# A nanobody against a putative transcriptional regulator

The target is a putative transcriptional regulator from Candidatus Nitrososphaera evergladensis, possibly a single domain of it.

Target sequence: MSKKGFYEILKYIDSRGPLHYNDILRHAQGTKVVDSRGQVNIIVNGLTSLGLLDRAVSLDKPVRTSYSISKKGKLVLEFLMRLEKEA

Starting nanobody, numbered sequentially like the target: QVQLVESGGGLVQAGGSLRLSCAVSGRTSSVHAVGWFRQAPGKEREFVATIVWRRDATLYADSVKGRFTISRDTAKNMVFLQMNSLKIEDTALYYCAVPEKKSNYIYEGEDEYDYWGQGTQVTVSS

Predicted complex (target, then binder):
Amino acid sequence: MSKKGFYEILKYIDSRGPLHYNDILRHAQGTKVVDSRGQVNIIVNGLTSLGLLDRAVSLDKPVRTSYSISKKGKLVLEFLMRLEKEA
Amino acid sequence: QVQLVESGGGLVQAGGSLRLSCAVSGRTSSVHAVGWFRQAPGKEREFVATIVWRRDATLYADSVKGRFTISRDTAKNMVFLQMNSLKIEDTALYYCAVPEKKSNYIYEGEDEYDYWGQGTQVTVSS
Repeated sequence: MSKKGFYEILKYIDSRGPLHYNDILRHAQGTKVVDSRGQVNIIVNGLTSLGLLDRAVSLDKPVRTSYSISKKGKLVLEFLMRLEKEA
Repeated sequence: QVQLVESGGGLVQAGGSLRLSCAVSGRTSSVHAVGWFRQAPGKEREFVATIVWRRDATLYADSVKGRFTISRDTAKNMVFLQMNSLKIEDTALYYCAVPEKKSNYIYEGEDEYDYWGQGTQVTVSS
């Protein structure tokens, strides 16, 4: 269900962040890692509550809330990528 | 290299006010933002406020909006946190911090801040 989406969204933010919610949504829908907008919101809020994402606010106009990967998030992602890569 | 020293903490009655100071020294010409964080006993360190020199932009945690004001004195390399209408839950060790790299973002995550002071204790009593 959303476990693969959890991993893929975290990985995307690591590669491209900071990202606004709509950027995350477009990517998740375009790659079909989620089947609804509600799933993206749950995943982003979940990652943030776990401390794997941090909020950032753009100084450029318009001022927008974005998400970036935290140091804890990078460590978790590195661990998950290693597990995916089984020898 | 940047050094930070906080001051102005103390014991204050709920509803009262305190003004914290952050003295910044060392390579001060590279400083473009100063943030305040706090850590209550048994809790993780949390974002309070940041001021960025560019556009004099400020950002506040929701829990302190309207009560706390961050400001700076660039001539003295000082940043201030005016704390009004203090509550018991504002009791914490308060830190100022500086990121090393310039950014187009104001970060709430402590991981983006590289230089930290030792902290100043604020205790709010009923």

All structures and binding outcomes here are computed predictions, not measurements.

## CDR3 and the target's strand

Problem: How does the starting nanobody respond to L59M in CDR2 with N104Y in CDR3?

Solution: Predicted affinity is lower, so the start remains the working design. Binder L59 rests against target V57, and binder N104 forms a backbone hydrogen bond with target L59. The variant cannot be placed reliably, leaving its contacts and each mutation's share unknown.

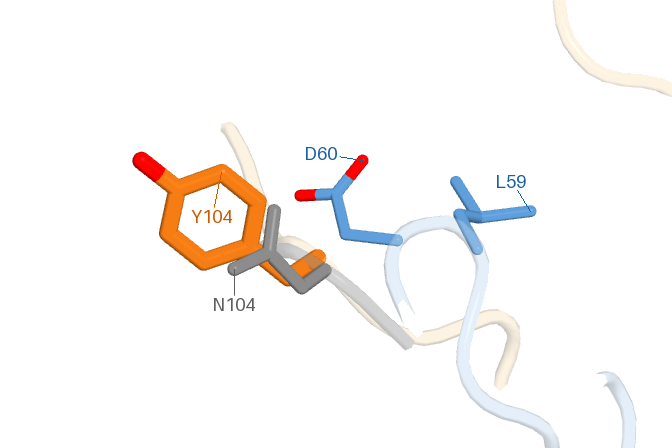
N104Y near target L59 and D60, with the old side chain gray, the new one orange and target residues blue. Each close-up shows one of several predicted models, with close polar atoms joined by dashes; only those that persist from model to model count as bonds in the text.

Problem: What does shortening a CDR3 acid, E108D, do?

Solution: It gives lower predicted affinity and is not kept. Like the glutamate, aspartate makes a salt bridge and a backbone hydrogen bond with target R55, and it adds a bond to that residue's backbone. However, its charge lies close to target D54, as binder D111's already does, so repulsion may outweigh the gain.

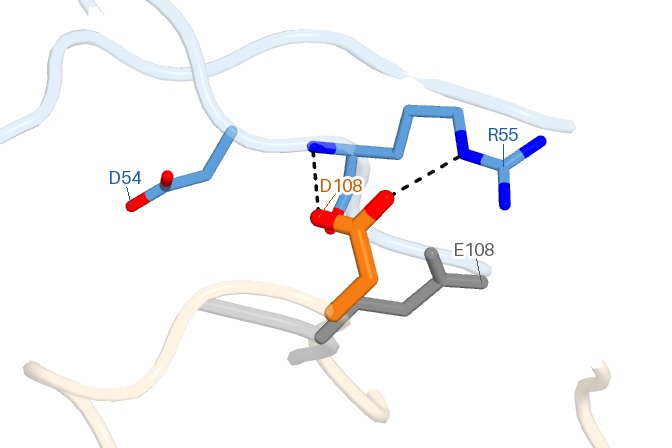
E108D beside target D54 and R55.

Problem: How do N104L and I106T fare together in CDR3?

Solution: Predicted affinity is much lower, and both are dropped. Binder N104 and I106 pair their backbones with target L59 and V57 respectively, and I106 also leans on target L59. Smaller, polar threonine may weaken that hydrophobic contact, but no dependable complex emerges to show it.

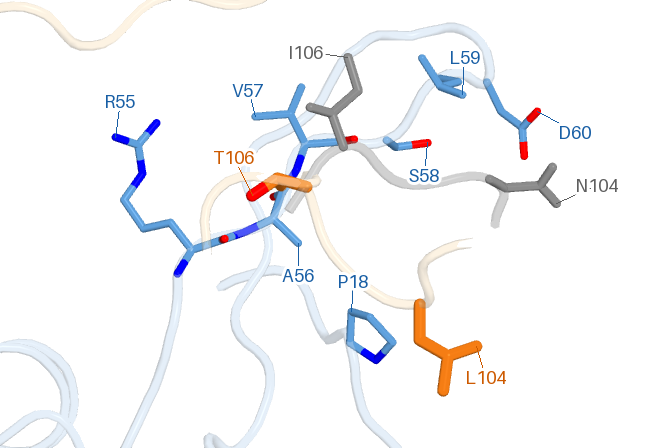
I106T and N104L laid onto the earlier design's pose, near target V57, S58 and L59.

Problem: What happens when E108D comes with D111K, also in CDR3?

Solution: Predicted affinity is higher, and both mutations enter the working design. Binder D111 touches target K71 and bonds to its backbone, but sits near the like charge of target D54. Lysine instead forms a salt bridge with D54 and a hydrogen bond to target S68, while binder D108 holds target R55. Since E108D alone is unfavorable, the charge reversal probably drives the gain, perhaps also easing repulsion between D108 and D54. Elsewhere, binder Y105 and Y107 leave target P18, while binder R55, Y60 and I106 gain contacts with target L59, R55 and V57 respectively.

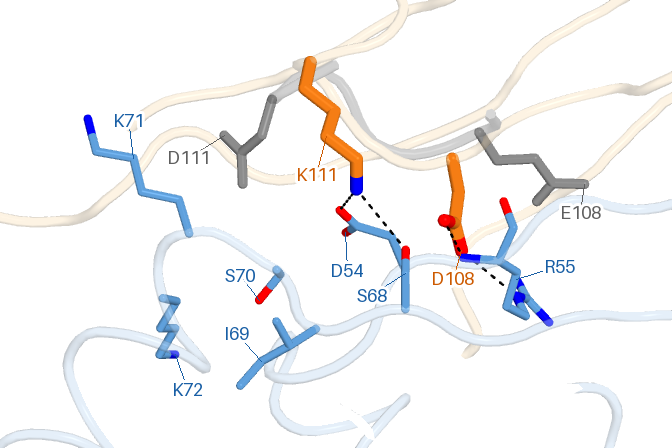
E108D and D111K with target D54, R55, S68 and K71.

Problem: What follows from the CDR3 pair Y105V and E110D?

Solution: The variant has much lower predicted affinity and is discarded. Binder Y105 lies across target A56, V57 and S58, whereas binder E110 has no lasting target contact. Losing the broad ring is the likelier cause, though the mutations are not separated and the new binding mode is uncertain.

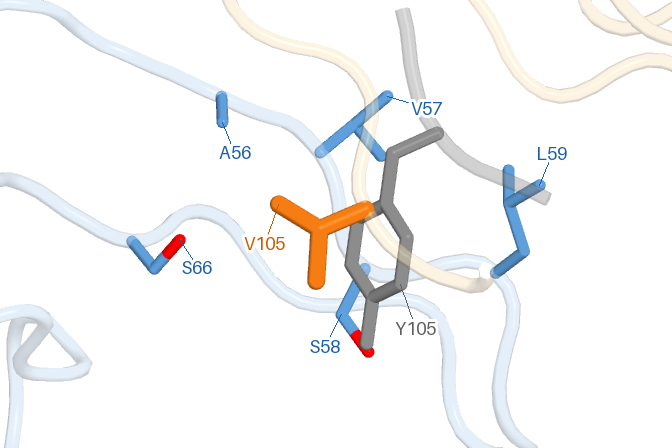
Y105V near target A56, V57 and S58.

## CDR1 and the interface margins

Problem: What is the effect of A33S in CDR1?

Solution: Predicted affinity is higher, so A33S joins the working design. Neither alanine nor serine steadily touches the target, and contacts do not explain the gain. The added hydroxyl might help organize the binder's own loops.

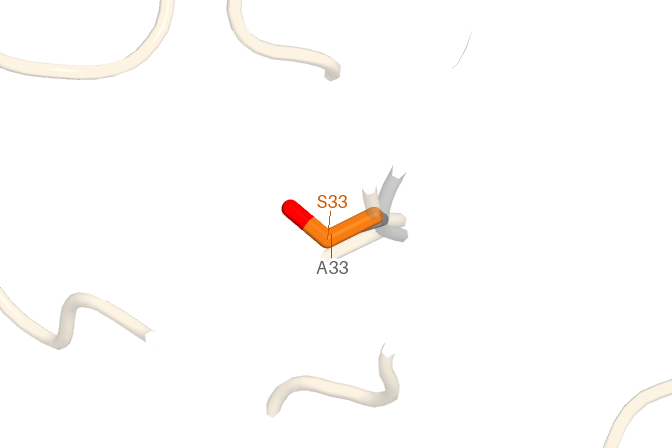
A33S, with no target residue close enough to draw.

Problem: Does an added CDR3 charge, S103D, matter?

Solution: Predicted affinity is essentially unchanged, and the working design keeps serine. Either residue only grazes target L59, so the charge presumably has little to interact with. Binder N104 gains contact with target D60, while binder R55 loses its salt bridge to it.

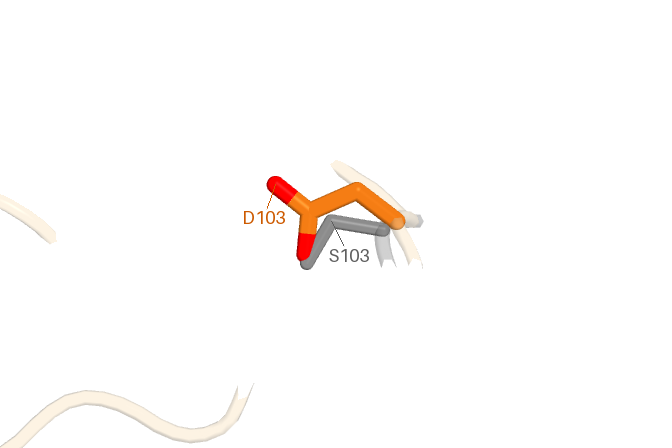
S103D, with no target residue near enough to show.

Problem: How does R54S in CDR2 perform with D108E in CDR3?

Solution: Much lower predicted affinity rules this variant out. Binder position 54 has no steady target contact either way. Glutamate at 108 keeps the backbone pairing with target R55 but loses aspartate's salt bridge and extra hydrogen bond. Salt bridges from binder E44 to target K71 and binder R55 to target D60 also vanish. The longer acid may shift the fit, although R54S could contribute indirectly.

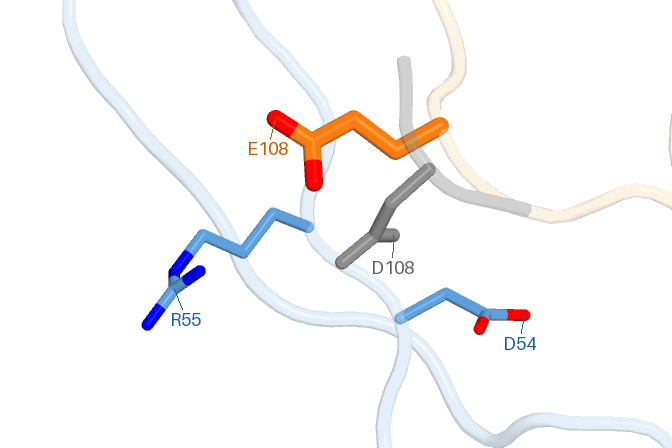
D108E beside target D54 and R55.

Problem: What comes of H32F in CDR1 with Y105I in CDR3?

Solution: Predicted affinity is lower, and neither is retained. Binder position 32 just brushes target L59 before and after. Isoleucine at 105 reaches target A56 and S58 but, unlike tyrosine, misses V57, suggesting that it covers the strand less well. Binder A57 and N104 settle against target L59 as binder V52 leaves it, and binder K111 loses its bond to target S68.

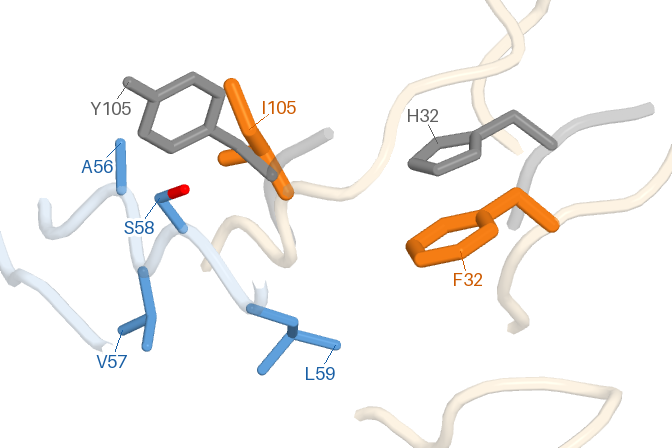
Y105I and H32F with target A56, V57, S58 and L59.

## Around target D54 and R55

Problem: What results from R55Q in CDR2 with D108I in CDR3?

Solution: Predicted affinity is far lower, so the pair is rejected. Binder R55 forms a salt bridge with target D60 and bonds to the backbone of target L59, while binder D108 pairs with target R55. Neutral replacements cannot form either salt bridge, which may explain why the model finds no convincing complex.

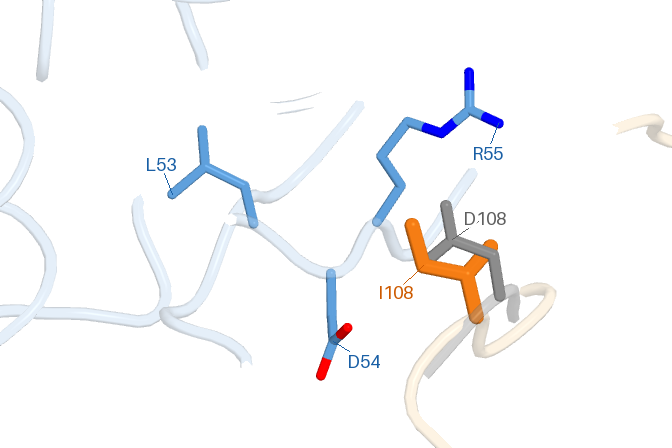
D108I laid onto the earlier design's pose, near target L53, D54 and R55.

Problem: How do the larger CDR3 side chains of G109L and K111Y fare?

Solution: They give much lower predicted affinity and are not adopted. Binder G109 skims target D54 and R55, where leucine might crowd the loop. Tyrosine lacks the charge that binder K111 offers target D54. With the variant's placement uncertain, either mutation could be responsible.

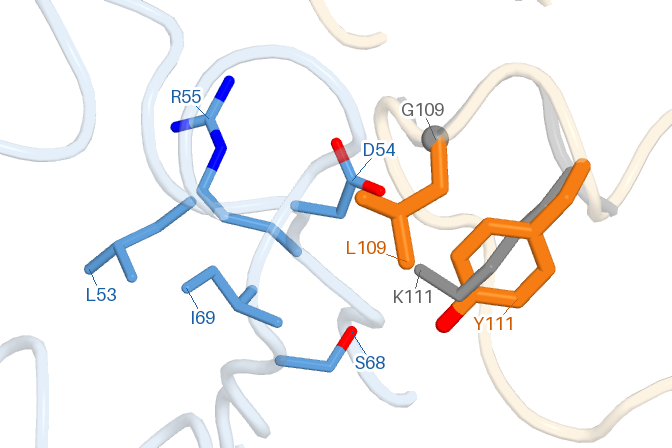
K111Y and G109L laid onto the earlier design's pose, near target D54, R55 and S68.

Problem: What about the polar CDR3 pair I106Q and G109S?

Solution: Predicted affinity is far lower, and the working design stays as it is. Binder I106 nestles against target V57 and L59, a greasy surface that should suit glutamine poorly. Serine at 109 may restrict a backbone shape that glycine allows. Both ideas remain inferences, as no reliable arrangement is found.

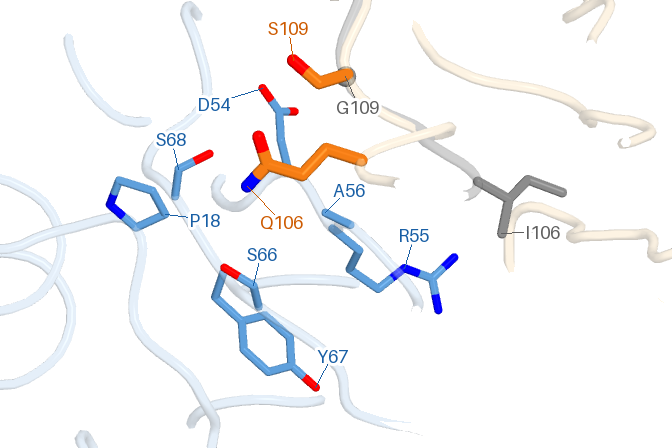
I106Q and G109S laid onto the earlier design's pose, near target D54, R55 and A56.

Problem: What happens when D108E is combined with its neighbor Y107T?

Solution: This variant is set aside with much lower predicted affinity. Threonine preserves binder Y107's contact with target A56 and adds a hydrogen bond to the backbone of target R55. Glutamate keeps the salt bridge to target R55, and binder D62 gains one. Yet the bridges from binder E44 to target K71 and binder R55 to target D60 disappear, as in the other D108E variant. Local contacts explain little here, and the cost may lie in the wider fit.

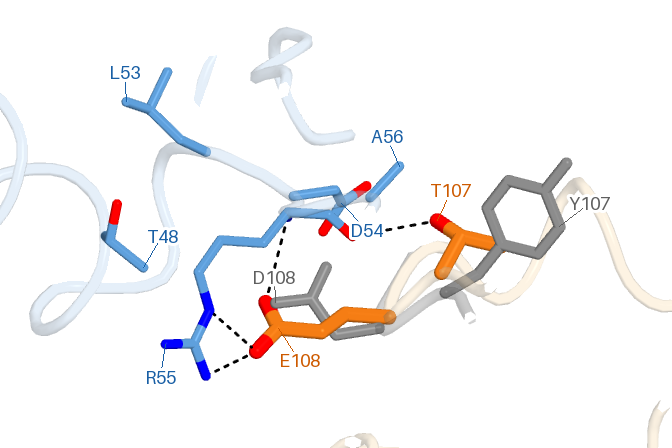
D108E and Y107T with target D54, R55 and A56.

## The loops facing target R55 to L59

Problem: What is the effect of H32V in CDR1 with L59D in CDR2?

Solution: Predicted affinity is much lower, and both are discarded. Valine meets target L59 more fully than histidine does. Binder L59 lies against target R55 and V57; aspartate makes a salt bridge with the arginine but puts a charge beside the hydrophobic valine, which may be costly. Despite new contacts from binder T50 and V52 to target V57, binder Y105 loses that residue, and the salt bridges to target K71 and D60 break.

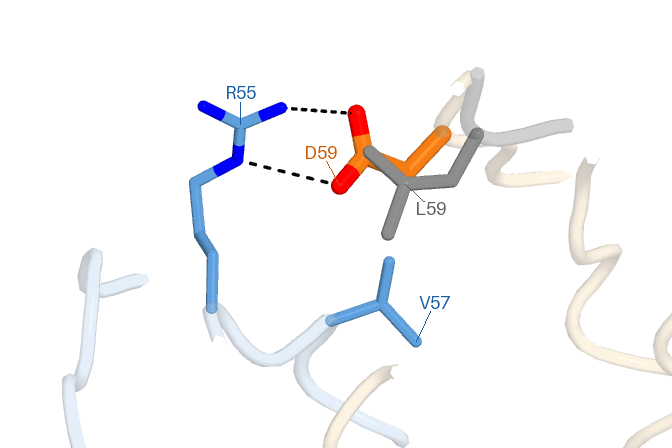
L59D beside target R55 and V57.

Problem: How do Y105W and I106Y perform in CDR3?

Solution: Predicted affinity is far lower, so neither is kept. Binder Y105 and I106 together cover target A56 through L59, and bulkier rings might disrupt the backbone pairing between binder 106 and target V57. The modelled complex is too uncertain to confirm this.

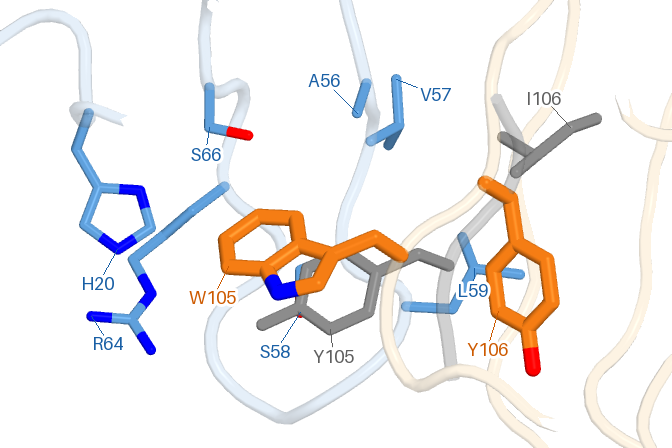
Y105W and I106Y near target A56, V57, S58 and L59.

Problem: What do A57G in CDR2 and P99L in CDR3 do together?

Solution: Predicted affinity is higher, and the working design takes both. Binder position 57 only skims target L59 before and after, and position 99 makes no steady target contact. Contacts therefore give no explanation. Both mutations allow more backbone freedom, which might help the loops settle, but neither can be credited alone.

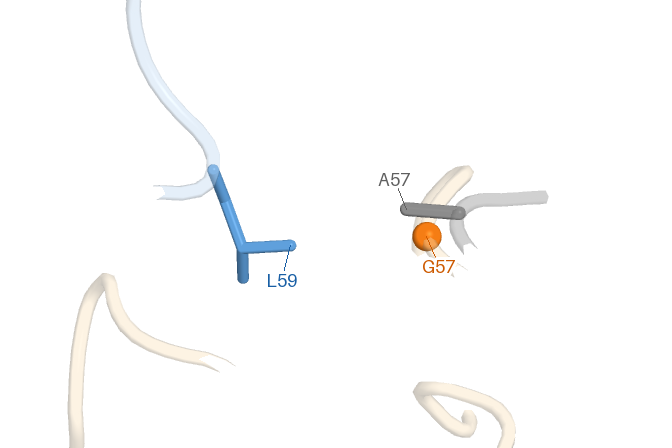
A57G near target L59.

Problem: What does D108I do by itself in CDR3?

Solution: It leaves predicted affinity much lower and is not retained. Isoleucine still touches target R55 but loses aspartate's salt bridge and hydrogen bonds, including the backbone pairing. Binder E44 also leaves target K71 and L75. New hydrogen bonds from binder N104 to target D60 and binder Y105 to target H20 apparently do not compensate. This single mutation suggests that engaging the arginine matters more than escaping the like charge of target D54.

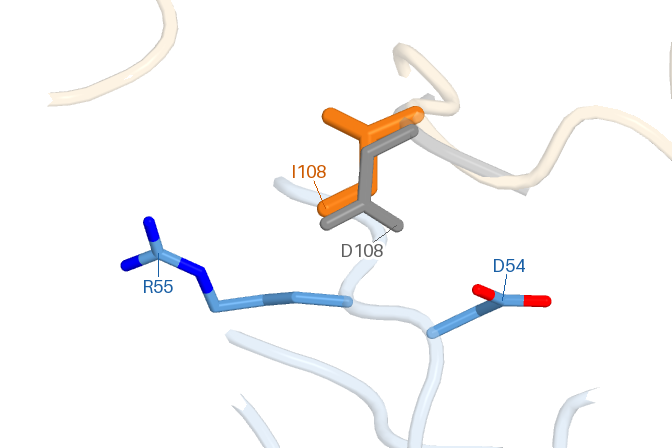
D108I beside target D54 and R55.

Problem: How does D56V in CDR2 fare with S103F in CDR3?

Solution: The pair has lower predicted affinity and is dropped. Binder position 56 grazes target L59 either way, while phenylalanine at 103 loses serine's faint contact with it. These small changes hardly explain the result, though exposing hydrophobic side chains without burying them may be unfavorable.

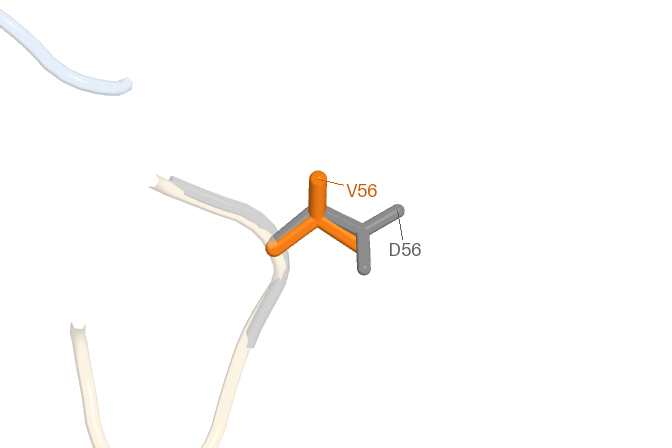
D56V, with no target residue close enough to draw.

## What this target wants

The best design carries A33S, A57G, P99L, E108D and D111K. Its predicted affinity is much higher than the start's, and its interface is modelled with confidence.

Final sequence: QVQLVESGGGLVQAGGSLRLSCAVSGRTSSVHSVGWFRQAPGKEREFVATIVWRRDGTLYADSVKGRFTISRDTAKNMVFLQMNSLKIEDTALYYCAVLEKKSNYIYDGEKEYDYWGQGTQVTVSS

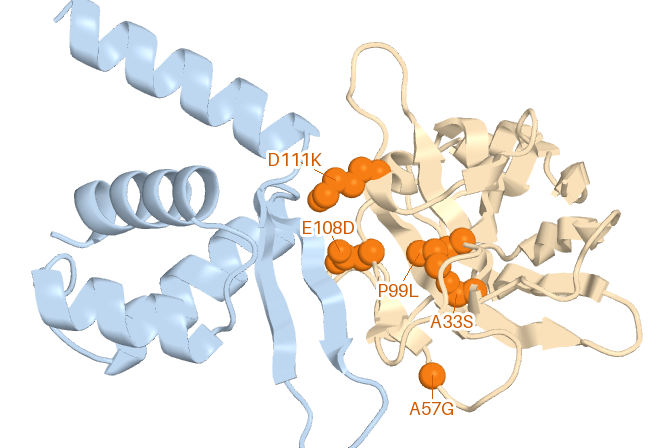
The whole final complex, with the target pale blue, the binder pale orange and side chains that differ from the start as orange spheres.

The predictions favor a CDR3 that runs along the target's strand, with binder N104, I106 and D108 pairing their backbones with target L59, V57 and R55. Tyrosines at binder 105 and 107 and isoleucine at 106 cover target A56 through L59, supported by hydrophobic V52 and L59 in CDR2. Most evidence for these side chains comes from paired mutations, so individual preferences are tentative.

They also favor complementary charges: lysine at binder 111 for target D54, an acid at 108 for target R55 (aspartate, once K111 is present), and arginine at binder 55 for target D60. In the framework, binder E44 meets target K71 and L75, while binder Y60 and D62 bond to target R55 and S49. S33 and the G57 and L99 pair are favored without clear contact gains.

The predictions argue against a hydrophobic residue at binder 108 or an acid at 111. They also disfavor variants that resize Y105, make 106 polar or bulky, charge 59 or replace G109, even when a new contact appears.